The target is an HMA domain-containing protein from Pseudomonadota: MSETLDVKVEGMSCGGCSSRLEKALLEIPGVTDVKASHETGDVRVTTDGAAVPRAALETVIEETGFDIARG

The starting antibody Fv, numbered sequentially along VH and along VL: VH: EVQLVQSGAEVKKPGSSVKVSCKASGGTFKDYPISWVRQAPGQGLEWMGVIFPLYGTANYAQKFQGRVTITADESTSTAYMELSSLRSEDTAVYYCARDDEPKSPTNLHYWGQGTLVTVSS VL: NFMLTQPHSVSESPGKTVTISCTRSSGSKKIRLVQWYQQRPGSAPTTVIYEDDERPSGVPDRFSGSIDSSSNSASLTISGLKTEDEADYYCQSYNFSSRYSVFGGGTKLTVL

All structures and binding effects here are computed predictions, not experimental findings.

Would VL K29I with VL S97K make a stronger or a weaker binder? Weaker, the model predicts, so the starting design remains the incumbent. VL K29 in CDR-L1 hydrogen-bonds to the backbone of target L26, I28 and V31, while VL S97 only grazes the surface. Isoleucine's side chain cannot make those bonds, a plausible cost, though the mutant cannot be placed reliably.

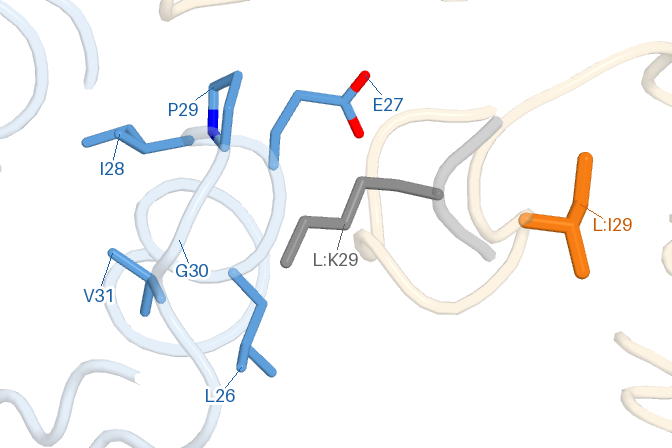
VL K29I overlaid on the earlier pose beside target L26 to V31, with the old side chain gray, the new one orange and the target blue. Dashes in these pictures mark polar contacts in a single prediction; the description keeps to bonds found in a majority of the models.

What's the binding outcome of VL K30H with VL Y94A? A predicted reduction. VL K30 only brushes target E27, but VL Y94 in CDR-L3 hydrogen-bonds to target E63. The mutant's pose is uncertain; losing the tyrosine hydroxyl seems the likelier culprit.

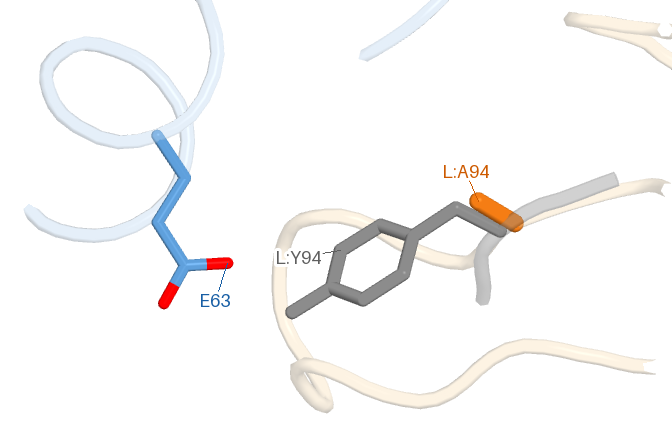
VL Y94A overlaid on the earlier pose near target E63.

Can we make VL L33I, E51S and D52K without losing binding? No, binding is expected to drop. In CDR-L2, VL E51 and D52 form salt bridges with target R20 and K23 respectively, while VL L33 rests against target K23 and A24. No dependable pose emerges, but removing both acids and adding lysine probably suits this positive patch poorly.

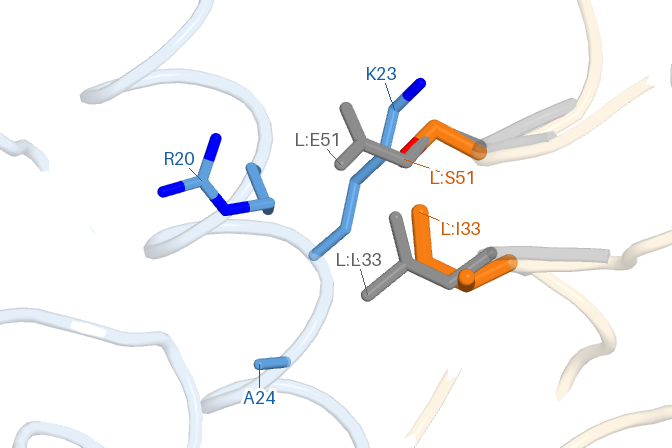
VL L33I and E51S overlaid near target R20, K23 and A24.

Do VH Y55K, VH T106W and VL K30N hold the target more firmly? No, less firmly, by prediction. VH Y55 hydrogen-bonds to target E62; VH T106 and VL K30 make only glancing contact. A bulky tryptophan might crowd CDR-H3, but without a trustworthy pose the cause stays open.

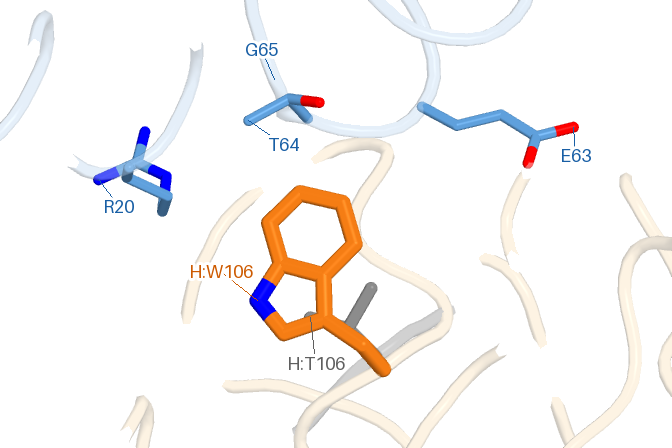
VH T106W overlaid near target R20, E63, T64 and G65.

Would a mutant with VH K103Y, VH P105H and VL L33Q outcompete the incumbent? No, it is predicted to lose. VH K103 in CDR-H3 forms a salt bridge with target D67, which tyrosine cannot replace. The other changes put polar groups where VH P105 meets target E63 and VL L33 meets target K23 and A24. Any could hurt, and the new contacts are unresolved.

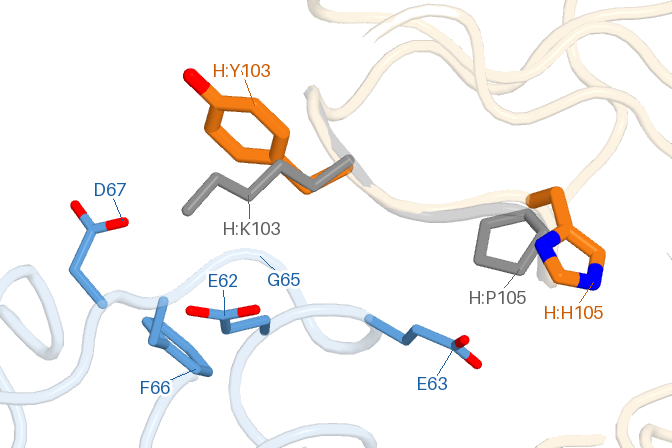
VH K103Y and P105H overlaid near target E62, E63 and D67.

Is VH K103Y with VL L33E a help, a hindrance or neither? A hindrance, in the model. VH P105 is intact this time, yet no clear pose results. Losing the charge facing target D67 and adding one against the small, nonpolar target A24 are both plausible penalties.

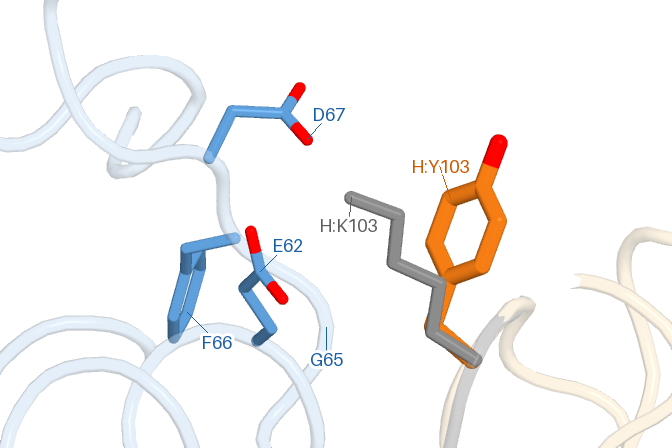
VH K103Y overlaid near target E62, G65, F66 and D67.

Would VH Y55W, VH P102A and VL L33H give a stronger or a weaker candidate? Weaker, the prediction suggests. The changes remove the hydroxyl facing target E62, a proline that may stiffen CDR-H3, and the leucine against target K23 and A24. With the mutant's placement uncertain, none can be singled out.

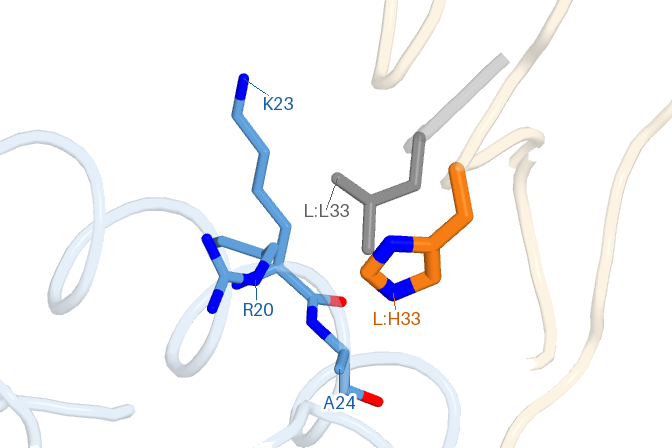
VL L33H overlaid near target R20, K23 and A24.

What happens to binding with VH E101T and VL E54K? A predicted improvement, and this mutant becomes the incumbent. The local contacts don't explain it: VH E101 gives up its salt bridge to target R20, the threonine merely skims target T64 and G65, and VL K54 brings a like charge near that same arginine. The benefit may lie in CDR-L3, where VL Y94, F96 and R99 gain packing against target E63, T64 and T59 respectively.

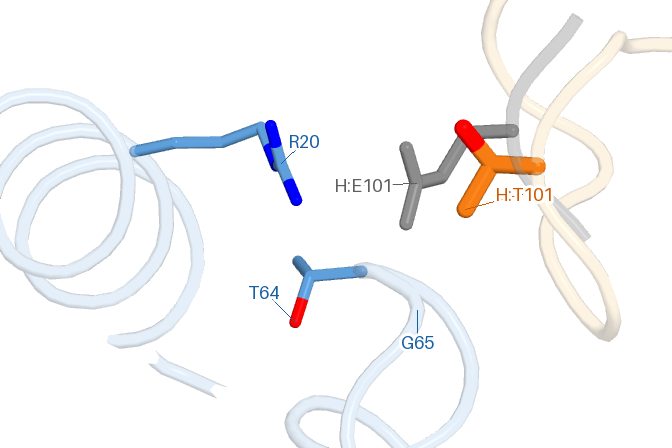
VH E101T beside target R20, T64 and G65.

Is it safe for binding to add VH K103Y and VL S97V? No, predicted binding falls sharply. VL S97 now lies against target P29, where valine looks chemically reasonable, so suspicion falls again on the lost salt bridge to target D67. There is no reliable pose to check that against.

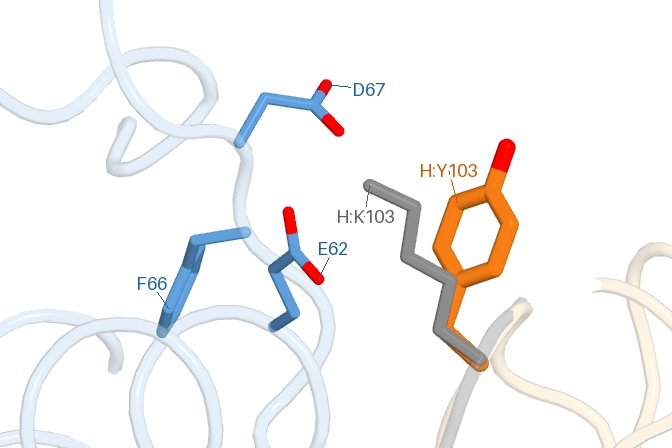
VH K103Y overlaid near target E62, F66 and D67.

Does VH P105S with VL E51R leave the target more firmly bound? No, far less firmly in the model, which finds no convincing pose. Arginine at VL 51 would turn attraction to target R20 into repulsion, while serine at VH 105 gives up the rigid ring resting on target E63. Both may contribute.

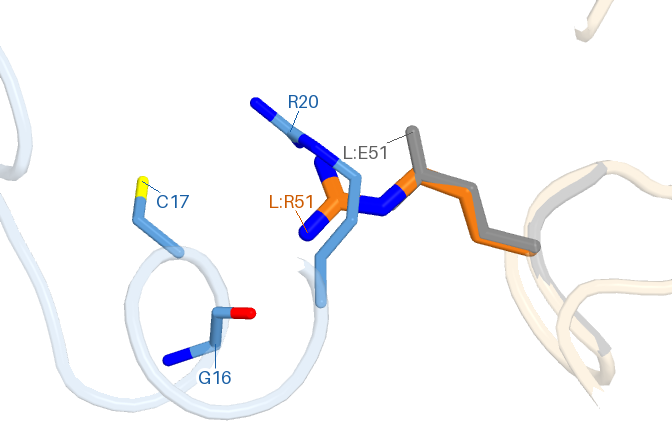
VL E51R overlaid near target G16, C17 and R20.

Would VH Y55N with VL F96P beat the incumbent? No, it is expected to lose by a wide margin. The VL F96 ring spans the target's helices, touching A24, E27, V60, E63 and T64. Proline probably cannot fill that space, and the shorter asparagine at VH 55 may miss target E62, though the new geometry is doubtful.

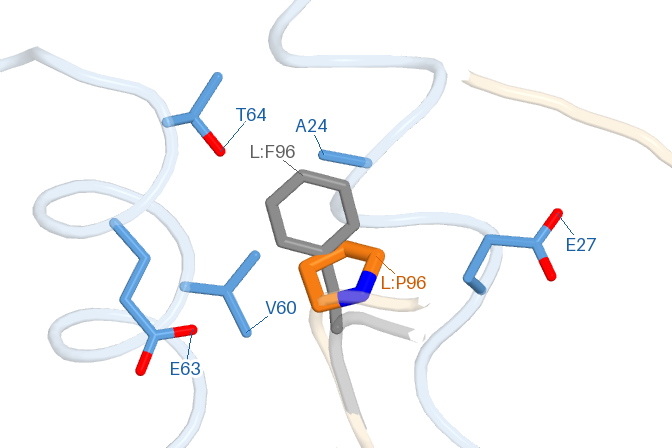
VL F96P beside target A24, E27, V60, E63 and T64.

What's the verdict on VH F52N, VL F96Y and VL S97W? A predicted help, and all three carry forward in the new incumbent. VL Y96 keeps the phenylalanine's contacts, while VL W97 covers target E27, I28, P29 and A56, where serine met only P29. VL R32 also gains a hydrogen bond to the backbone of target K23. The broader coverage plausibly outweighs the packing on target E63 that is lost with VH F52.

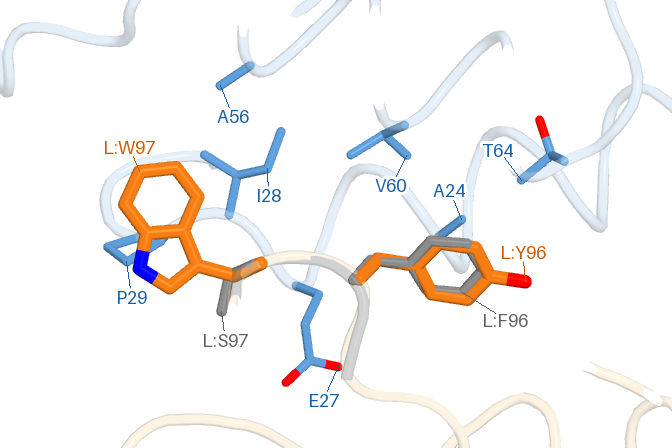
VL F96Y and S97W beside target A24, E27, I28, P29, A56 and V60.

Is a mutant with VH S104H, VH P105K and VL Y96V stronger or weaker? Much weaker, as computed. VH S104 hydrogen-bonds to the backbone of target E63, and VH P105 nestles against the same residue. Larger side chains may not fit there, while valine is probably too small to replace the VL Y96 ring. The model cannot settle on a pose.

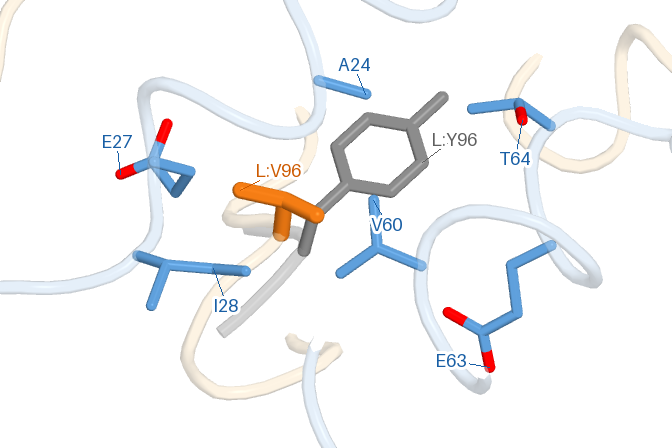
VL Y96V overlaid near target A24, E27, V60, E63 and T64.

What do VH T28I and VH T101V do to binding? No meaningful shift is predicted, so the incumbent stays. VH 28 in CDR-H1 makes no lasting contact either way. At VH 101, valine resembles threonine in shape and likewise only grazes target T64 and G65, suggesting the hydroxyl matters little.

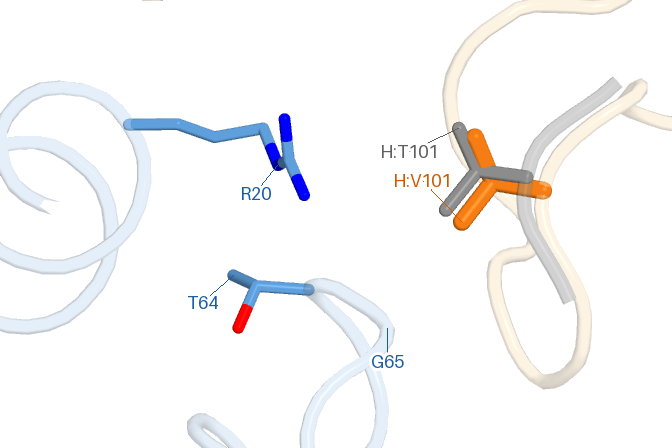
VH T101V beside target R20, T64 and G65.

Can we order VH K103Y with VL S98R and VL Y100A without worry? No, a large drop in binding is expected. Neither VL residue steadily touches the target, whereas VH K103 packs against target E62, bonds to the backbone of target F66 and pairs with target D67. Losing that network is the obvious suspect, but the pose is unclear and the VL changes could disturb CDR-L3.

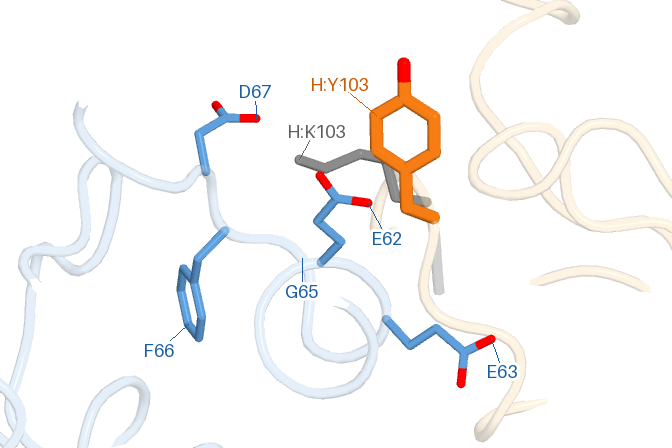
VH K103Y overlaid near target E62, E63, F66 and D67.

Do VL L33I and VL Y94V tighten the grip on the target? No, the modelled grip is far looser. VL Y94 both hydrogen-bonds to and leans on target E63, and valine lacks its hydroxyl and reach. Isoleucine's different branching may also spoil the fit of VL 33 against target R20, K23 and A24. The new contacts are too uncertain to decide.

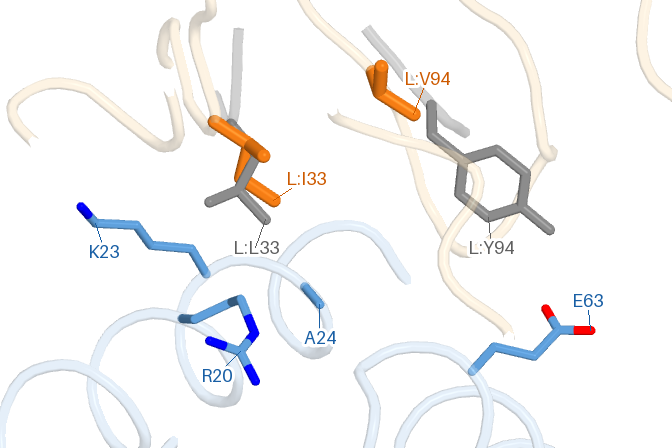
VL L33I and Y94V beside target R20, K23, A24 and E63.

Would VH Y55K with VL R32S outcompete the incumbent? Yes, it is predicted to, and it takes over. In CDR-H2, VH K55 replaces a hydrogen bond to target E62 with a salt bridge. VL S32 still touches target K23 but loses the arginine's backbone bond there, its packing on target L26 and its salt bridge to target E27. The new charge pair may drive the gain, though neither change is tested alone. The earlier loss involving VH Y55K may reflect its companions or the older background.

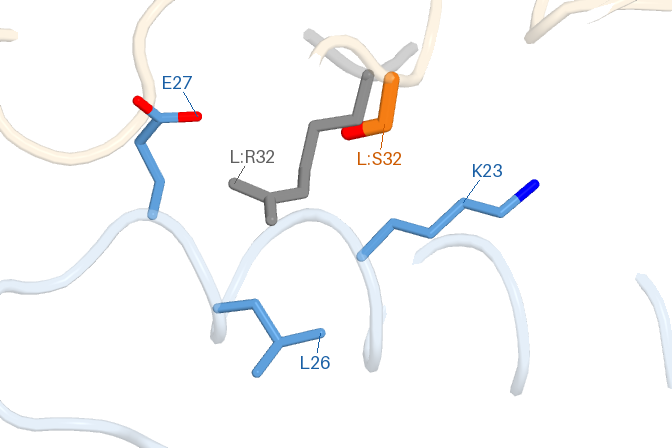
VL R32S beside target K23, L26 and E27.

That mutant is the best design overall, predicted to bind far better than the start. It carries VH F52N, Y55K and E101T, plus VL R32S, E54K, F96Y and S97W.

Its sequence: VH: EVQLVQSGAEVKKPGSSVKVSCKASGGTFKDYPISWVRQAPGQGLEWMGVINPLKGTANYAQKFQGRVTITADESTSTAYMELSSLRSEDTAVYYCARDDTPKSPTNLHYWGQGTLVTVSS VL: NFMLTQPHSVSESPGKTVTISCTRSSGSKKISLVQWYQQRPGSAPTTVIYEDDKRPSGVPDRFSGSIDSSSNSASLTISGLKTEDEADYYCQSYNYWSRYSVFGGGTKLTVL

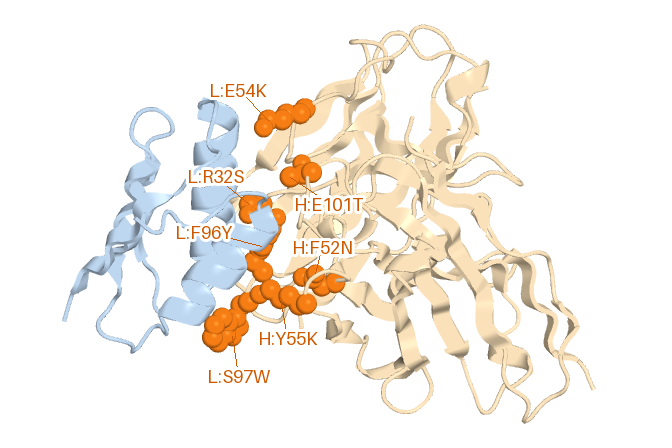
The whole final complex, with the target pale blue, the binder pale orange and side chains that differ from the start as orange spheres.

So what does this target want? The predictions favor aromatic bulk in CDR-L3: phenylalanine or tyrosine at VL 96 across the helices, tryptophan at VL 97 over target I28, P29 and A56, and tyrosine at VL 94 for target E63.

Around those rings, they favor matching charges. VH K55, VH K103, VL R99 and VL R24 meet target E62, D67, E63 and E27 respectively, while the acidic VL E51 and D52 meet target R20 and K23. They also favor keeping VL K29 and VH S104 for backbone hydrogen bonds, and VL L33 and VH P105 for snug nonpolar packing.

Changes to avoid include tyrosine at VH 103, small residues at VL 94 or 96, and positive charges at VL 51 or 52. Not every salt bridge is needed, since those from VH E101 and VL R32 disappear in mutants with better predicted binding. Every mutant combines changes, so each single-position preference remains an inference.